Substitutions in a nanobody against a bacterial S4 domain protein

The target is a bacterial RNA-binding S4 domain-containing protein: MRLDVFLKASGVIKRRSLANELCDRGLVSVNGAKGKAGRVLKEGDIVDVKVGMYKYKLEVLSLPERKVNRLTEENFRILEKSVEKVDG

The starting nanobody, numbered sequentially rather than by an antibody scheme, is: QVQLQESGGGLVQPGGSLRLSCAASGDIDSIDNVGWYRQSPGKQRELVATIRELPFNNHVYSVKGRFTISRENAKNAWYLQMNSLKPEDTGVYYCHAYTIFGESSWGQGTQVTVSS

The two are predicted to dock like this:
């Protein structure tokens, strides 16, 4: 599963094009390296994503081989979640 | 970039109701979070209510049970329904949007005055 597809199917992002733009802006990393939208994820990969005021650390688990609308807790888990302060 | 315009402010008697509107334009699909903030005289701007737009962990939160934030399914507008208004609710109410890219936008504000 491509990183951009994963970000959409996990529900982190509404649209695949927005996931692509997050990756381009350097707001996504895979195993500590800048996450390219076309990167194929594997079990055990660690995805760090900054979306809006939130930061998530996700662990990739079992991924389906065919396209799905939504991933479940069988497919990934949230390792960390934090909220940044809103600038005024 | 996202542009925001508030409306619906005004003078209302204690116990009354008011519905504020926030219209957004620009890069609306990038909006992650919309919130209403208020600034009372002599005080700092404070969060009133917020709604998260992303599918991942969607939620709605309001600091006061008398206030409800909502979004109209049709379009680019968010609302703050304010009921049982009190004089301490007087202030300027701001709409705020936070994009998925970490960009913040504020409206110009709308005055709410609760007085006899």
């Amino acid at each position: 599963m491509r990183l951009d597809v994963f970000l959409k199917a996990s529900g982190v992002i509404k649209r695949r094009s927005l996931a692509n733009e997050l990756c381009d802006r350097g707001l996504v990393s895979v195993n500590g390296a800048k996450g390219k939208a076309g990167r194929v994820l594997k079990e055990g990969d660690i995805v760090d994503v900054k979306v809006g005021m939130y930061k998530y650390k996700l662990e990739v688990l079992s991924l389906p081989e065919r396209k799905v609308n939504r991933l479940t807790e069988e497919n990934f888990r949230i390792l960390e979640k934090s909220v940044e302060k809103v600038d005024g | 970039q996202v542009q925001l315009q508030e409306s619906g402010g005004g003078l209302v008697q204690p116990g009354g109701s008011l519905r504020l509107s926030c219209a957004a334009s620009g890069d609306i699909d990038s909006i992650d979070n919309v919130g209403w903030y208020r600034q009372s005289p002599g005080k700092q701007r404070e969060l009133v209510a917020t709604i998260r737009e992303l599918p991942f962990n969607n939620h709605v939160y309001s600091v006061k049970g008398r206030f409800t934030i909502s979004r109209e399914n049709a379009k680019n507008a968010w609302y703050l329904q304010m009921n049982s208004l009190k004089p301490e609710d007087t202030g300027v109410y701001y709409c705020h949007a936070y994009t998925i890219f970490g960009e913040s936008s504020w409206g110009q504000g709308t005055q709410v005055t609760v007085s006899s």

All structures and binding effects described here are computational predictions, not measurements.

1. Q: What does p.Asp29Glu/p.Leu54Phe/p.Phe101Trp, one substitution in each CDR loop, do to the starting nanobody? A: It is predicted to bind far worse, so the start remains the working design. Originally, binder Asp29 forms a salt bridge with target Arg15, Leu54 rests against target Lys14, and Phe101 lies on target Glu21, Leu22 and Arg25. The variant cannot be placed reliably on the target. Each new side chain is larger, so crowding is plausible, but no single substitution can be blamed.

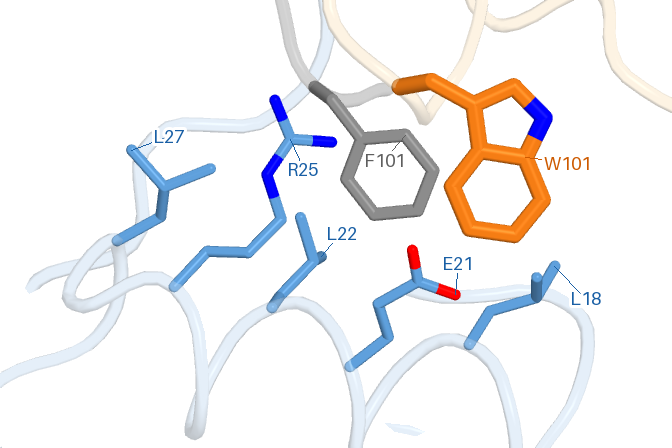
The binder's p.Phe101Trp, with the old side chain gray, the new one orange, and target Leu18, Glu21, Leu22, Arg25 and Leu27 blue. These views use one predicted model apiece and draw its polar contacts as dashes; some don't hold up in repeat predictions, and the text doesn't count them.

2. Q: How does p.Leu54Tyr/p.Asn57Thr/p.Ile100Val, in CDR2 and CDR3, fare? A: Computed binding goes up, and this becomes the working design. Binder Tyr54 keeps the contact with target Lys14 and adds Ile13, while Thr57 gives up a faint contact with target Lys81. The smaller Val100 loses target Leu18 but retains Ile13, Val51 and a backbone hydrogen bond with Gly52. Tyrosine's broad ring may supply the gain, though the substitutions are not tested separately.

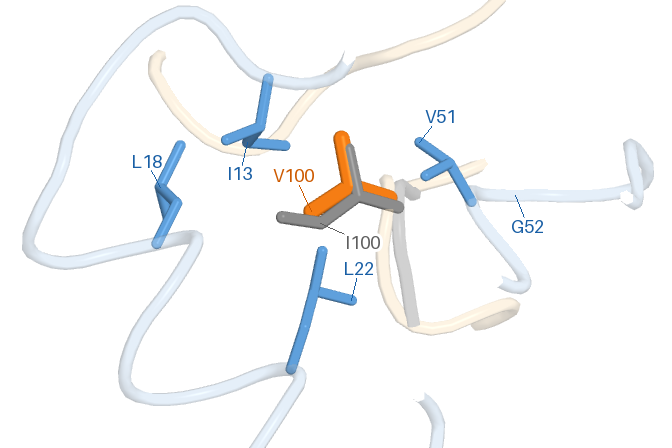
Binder p.Ile100Val beside target Ile13, Leu18, Val51 and Gly52.

3. Q: What follows from p.Asp29Ile in CDR1 with p.Phe101Met/p.Gly102Glu in CDR3? A: The variant is expected to be a much weaker binder. In the working design, Asp29 pairs with target Arg15, Phe101 covers target Leu18, Glu21, Leu22 and Arg25, and Gly102 grazes target Gly52. No dependable complex emerges once they change. Isoleucine cannot form the salt bridge and methionine lacks a flat ring; either could matter, as could the added glutamate.

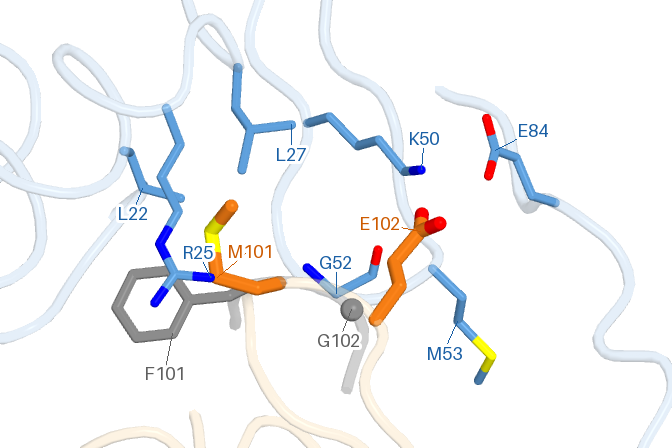
Binder p.Phe101Met/p.Gly102Glu, overlaid on the earlier pose, near target Leu22, Arg25 and Gly52.

4. Q: And p.Asp29Trp/p.Asp32Leu, both in CDR1? A: Computed binding falls steeply, and the nanobody's position becomes uncertain. Binder Asp29 had a salt bridge to target Arg15 and a hydrogen bond involving the backbone to Lys14, while Asp32 only skimmed target Val51 through Tyr54. Trading both acids for bulky hydrophobic residues may suit this partly basic surface poorly.

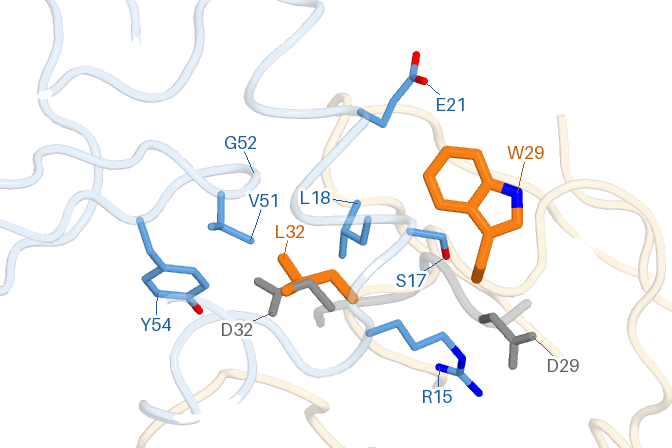
Binder p.Asp29Trp/p.Asp32Leu near target Arg15, Leu18, Val51 and Tyr54.

5. Q: What happens with p.Phe101His alone, in CDR3? A: It is predicted to bind much worse, with no trustworthy placement on the target. Phenylalanine lay against the helix bearing target Leu18, Glu21, Leu22 and Arg25. Leucines and the carbon stems of charged side chains offer a greasy surface, which histidine's smaller, more polar ring probably covers less well. This substitution is enough by itself to cause the loss.

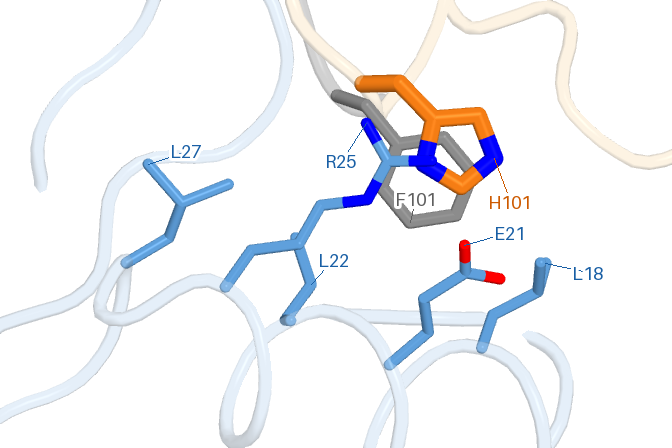
Binder p.Phe101His, overlaid on the earlier pose, with target Leu18, Glu21, Leu22 and Arg25.

6. Q: What about p.Asp32Asn alone, in CDR1? A: This is expected to be a stronger binder and becomes the working design. Asparagine keeps aspartate's shape without its charge, and still only brushes the target, at Gly52 and Tyr54. The larger changes are in CDR2: binder Arg52 moves its hydrogen bond from target Tyr56 to target Tyr54, and binder Pro55 gains contact with target Val51 and Tyr54. The benefit may therefore come indirectly, through how that loop settles.

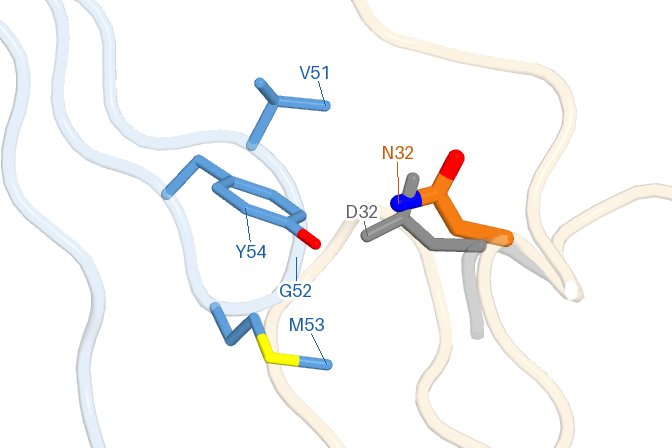
Binder p.Asp32Asn beside target Val51, Gly52, Met53 and Tyr54.

7. Q: Where does p.Asp29Ser/p.Val100Arg/p.Phe101Gly, in CDR1 and CDR3, lead? A: Computed binding drops sharply, leaving no reliable structure of the complex. Serine removes the charge that paired with target Arg15, and glycine removes the ring on the target helix. Arginine puts a long, charged side chain where binder Val100 nestled against hydrophobic target Val51. Any of these could contribute.

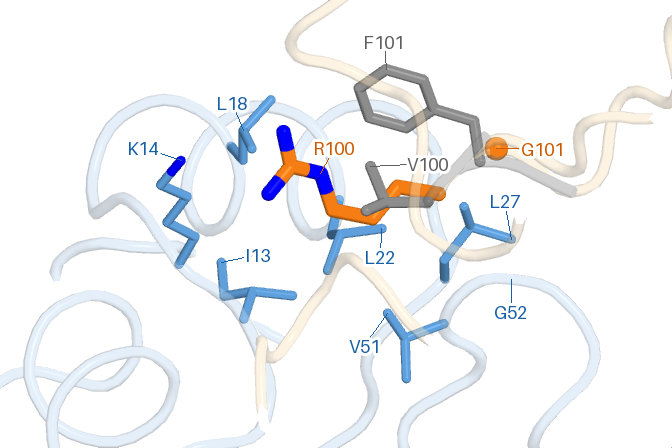
Binder p.Val100Arg/p.Phe101Gly, overlaid on the earlier pose, near target Ile13, Leu18, Leu22 and Val51.

8. Q: How does the nanobody respond to p.Pro55Gly in CDR2? A: It is predicted to bind far worse. Proline fitted against target Val12, Val51, Tyr54 and Tyr56, whereas glycine makes only a backbone hydrogen bond to Tyr56. Other contacts go too: the hydrogen bonds from binder Arg52 to target Tyr54 and from binder Phe56 to target Gly11, and binder His96's contact with target Val86. Proline probably both fills a hydrophobic hollow and braces the loop.

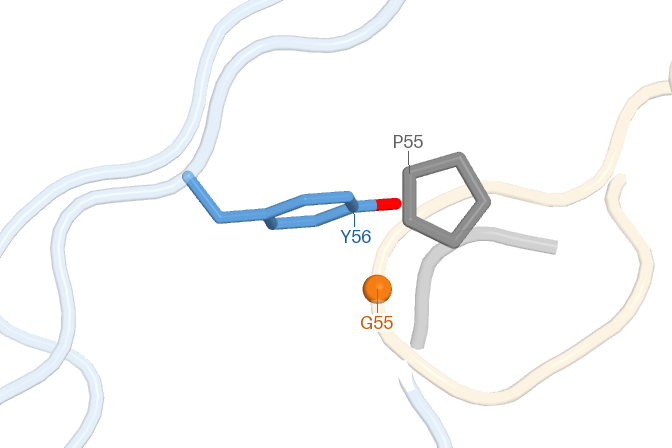
Binder p.Pro55Gly beside target Tyr56, with the old binder overlaid on the new pose.

9. Q: What is the effect of p.Tyr54Ser, also in CDR2? A: Computed binding goes down. Binder Tyr54 stretched along the target loop from Gly11 to Lys14; serine leaves it and touches the target's own Tyr54 instead. Binder Arg52 loses its hydrogen bond to that residue, Pro55 loses target Val51, and Phe56 loses target Ser10, although framework Trp106 gains target Gly88. Serine keeps a hydroxyl but seems too small to replace the ring.

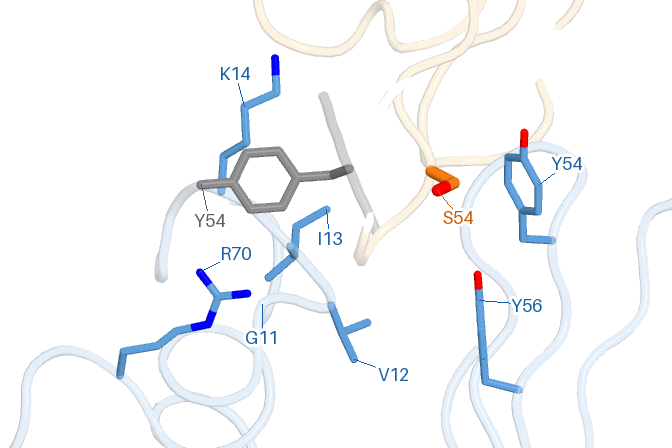
Binder p.Tyr54Ser with target Gly11, Val12, Ile13, Lys14 and Tyr54.

10. Q: How does p.Asp29Tyr/p.Arg52Leu/p.Tyr54Trp, across CDR1 and CDR2, compare? A: The variant is expected to be a weaker binder. Binder Tyr29 leans on target Arg15 without a salt bridge, and Leu52 touches target Tyr54 without a hydrogen bond. Binder Trp54 keeps target Ile13 and Lys14 but loses Gly11 and Val12, while Phe56 loses target Leu58. The added hydrophobic surface apparently does not repay these losses, even with Arg52's charge gone from near target Lys81.

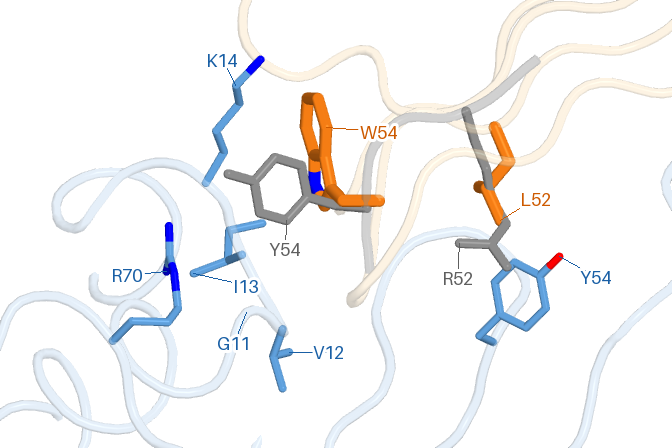
Binder p.Arg52Leu/p.Tyr54Trp near target Gly11, Ile13, Lys14 and Tyr54.

11. Q: What comes of p.Asn33Gly/p.Arg52Trp/p.Phe101Ser, spanning all three CDRs? A: It is predicted to bind much worse, and its docking is unresolved. Binder Asn33 had touched target Met53, Arg52 had hydrogen-bonded to target Tyr54, and Phe101 had covered the target helix. Given the histidine result, small, polar Ser101 is a likely contributor, but the other substitutions may also hurt.

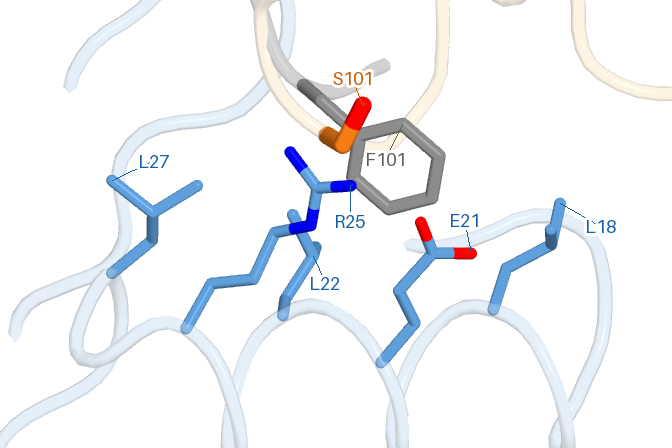
Binder p.Phe101Ser facing target Leu18, Glu21, Leu22 and Arg25.

12. Q: And p.Phe56Ser/p.Phe101Asp/p.Gly102His, in CDR2 and CDR3? A: Computed binding goes far down, with no settled binding arrangement. Binder Phe56 occupied a largely hydrophobic pocket lined by target Ser10, Gly11, Val12, Tyr56, Leu58, Phe76 and Ile78, which serine is unlikely to fill. Asp101 also puts an acid in place of the ring beside target Glu21 and Leu22, and His102 adds bulk near target Gly52. Their effects cannot be separated.

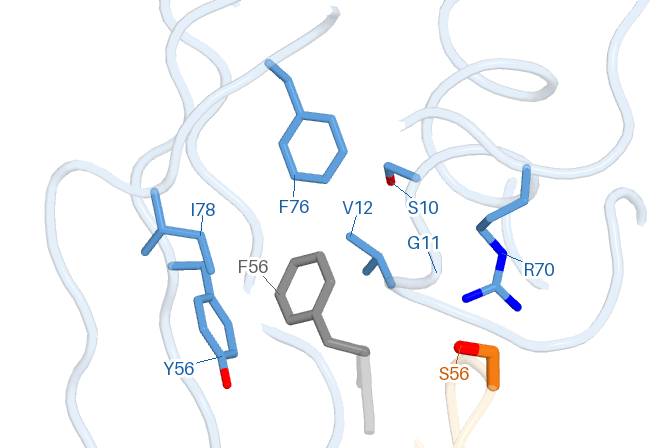
Binder p.Phe56Ser, overlaid on the earlier pose, among target Val12, Tyr56, Phe76 and Ile78.

13. Q: What does p.Asn58Lys/p.Tyr98Leu, in CDR2 and CDR3, bring? A: The variant is predicted to bind better and becomes the working design. Binder position 58 has no consistent target contact before or after. Tyr98 touched target Met53 and Val86, whereas Leu98 touches Gly52 and Met53; binder His96 also loses target Val86. Leucine may fit more snugly beside the methionine, but the contacts do not clearly explain the gain or show which substitution supplies it.

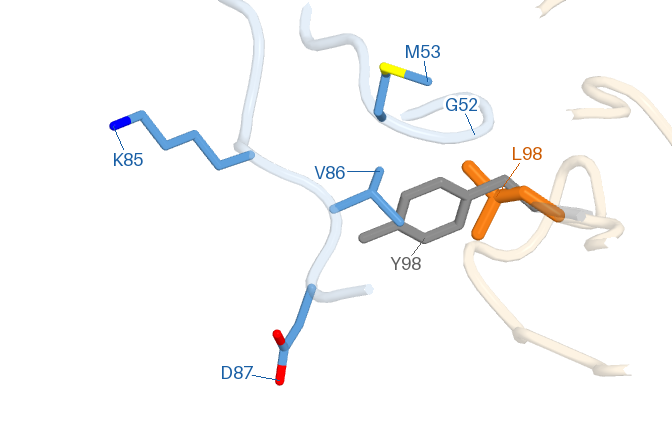
Binder p.Tyr98Leu with target Gly52, Met53 and Val86.

14. Q: How does p.Asp29Glu/p.Phe101Asn/p.Gly102Leu, in CDR1 and CDR3, turn out? A: A far weaker binder is expected, with no credible position on the target. Glutamate preserves the charge that paired with target Arg15, though with a longer reach. Polar Asn101 probably covers target Leu22 poorly, and Leu102 may crowd target Gly52. Since Glu29 again accompanies a change at Phe101, its own effect remains unknown.

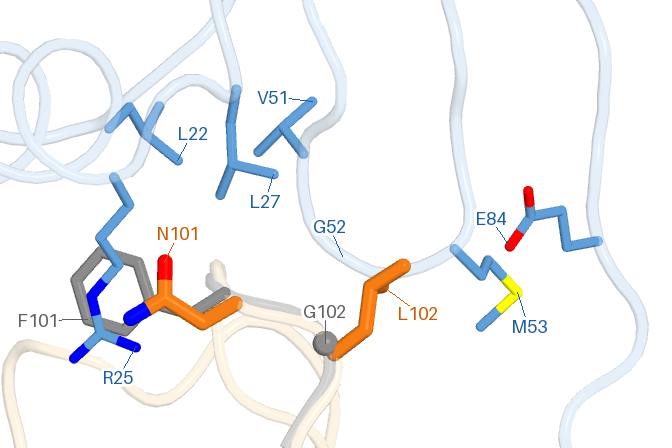
Binder p.Phe101Asn/p.Gly102Leu, overlaid on the earlier pose, near target Leu22, Arg25 and Gly52.

15. Q: What if CDR2 carries p.Arg52Thr/p.Tyr54Leu/p.Pro55Gly? A: Computed binding declines heavily, and the complex is too uncertain to interpret. The variant gives up binder Arg52, which hydrogen-bonded to target Tyr54, the ring against target Gly11, Ile13 and Lys14, and the proline against target Val12 and Val51. Leu54 was tolerated in the starting nanobody, whereas Gly55 was costly alone, making glycine the likelier cause.

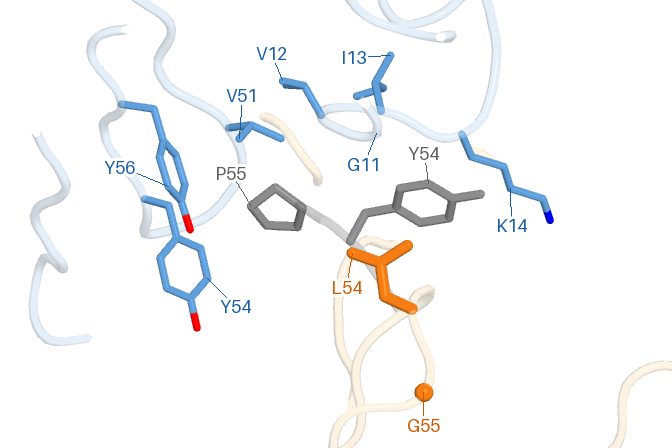
Binder p.Tyr54Leu/p.Pro55Gly, overlaid on the earlier pose, near target Val12, Ile13, Lys14 and Tyr56.

16. Q: What results from p.Arg52Asp/p.Phe56Arg/p.Phe101Tyr, in CDR2 and CDR3? A: It is predicted to bind far worse and finds no convincing fit. Aspartate shortens and reverses the charge of the side chain that reached target Tyr54. Arg56 would push a charge into the hydrophobic pocket by target Phe76 and Ile78, probably at a high cost. Tyr101 adds only a hydroxyl beside the target helix, but cannot be judged in this company.

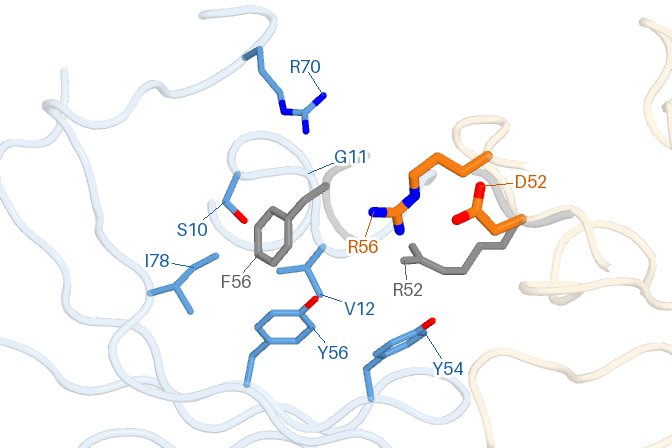
Binder p.Arg52Asp/p.Phe56Arg, overlaid on the earlier pose, near target Val12, Tyr54, Tyr56 and Ile78.

17. Q: How does p.Ser30Ile/p.Asn32Tyr/p.Tyr54Arg, in CDR1 and CDR2, perform? A: The variant is expected to be a much weaker binder, and its placement is unreliable. Binder Ser30 and Asn32 only grazed target Leu18 and Gly52, respectively, so larger residues may lack room. Arg54 replaces the ring beside target Ile13 and Lys14 with a positive charge that the lysine could repel. These explanations remain untested individually.

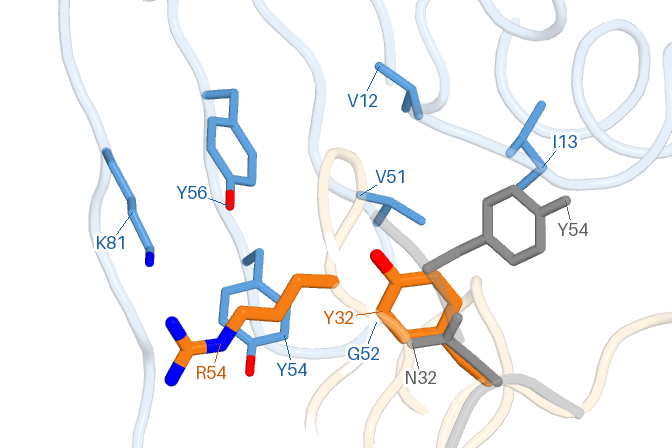
Binder p.Asn32Tyr/p.Tyr54Arg, overlaid on the earlier pose, near target Ile13, Val51, Gly52 and Tyr54.

The best design is the working design from variant 13, carrying p.Asp32Asn/p.Leu54Tyr/p.Asn57Thr/p.Asn58Lys/p.Tyr98Leu/p.Ile100Val. It is predicted to bind far better than the start, with a confidently modelled interface.

Its sequence is: QVQLQESGGGLVQPGGSLRLSCAASGDIDSINNVGWYRQSPGKQRELVATIREYPFTKHVYSVKGRFTISRENAKNAWYLQMNSLKPEDTGVYYCHALTVFGESSWGQGTQVTVSS

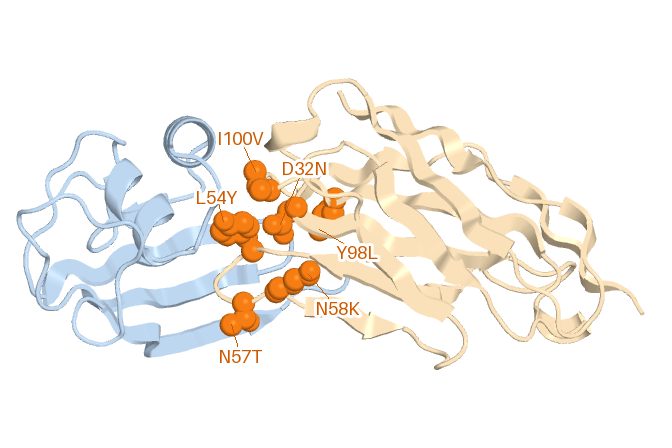
The final complex, with the target pale blue, the binder pale orange, and side chains that differ from the start as orange spheres.

Against this target, the predictions favor hydrophobic and aromatic contacts from CDR2 and CDR3. In CDR2, binder Tyr54 lies along target Gly11, Ile13 and Lys14, rigid Pro55 fits between target Val12, Val51, Tyr54 and Tyr56, and Phe56 fills the pocket by target Leu58, Phe76 and Ile78. In CDR3, Phe101 covers the target helix at Leu22, while the aliphatic Leu98 and Val100 meet target Met53 and Val51. Backbone hydrogen bonds tie binder positions 56 and 100 to target Gly11 and Gly52.

Around this core, the favored design keeps acidic Asp29 and Glu103 opposite target Arg15 and Arg25, Arg52 hydrogen-bonded to target Tyr54, and neutral asparagine rather than aspartate at binder position 32. The clearest things to avoid in the binder are histidine at 101, glycine at 55 and serine at 54, each of which lowers computed binding alone. Every variant that replaces Asp29, Arg52, Phe56 or Gly102 is also predicted to bind worse, but always alongside other substitutions, so the case for keeping those residues is less direct.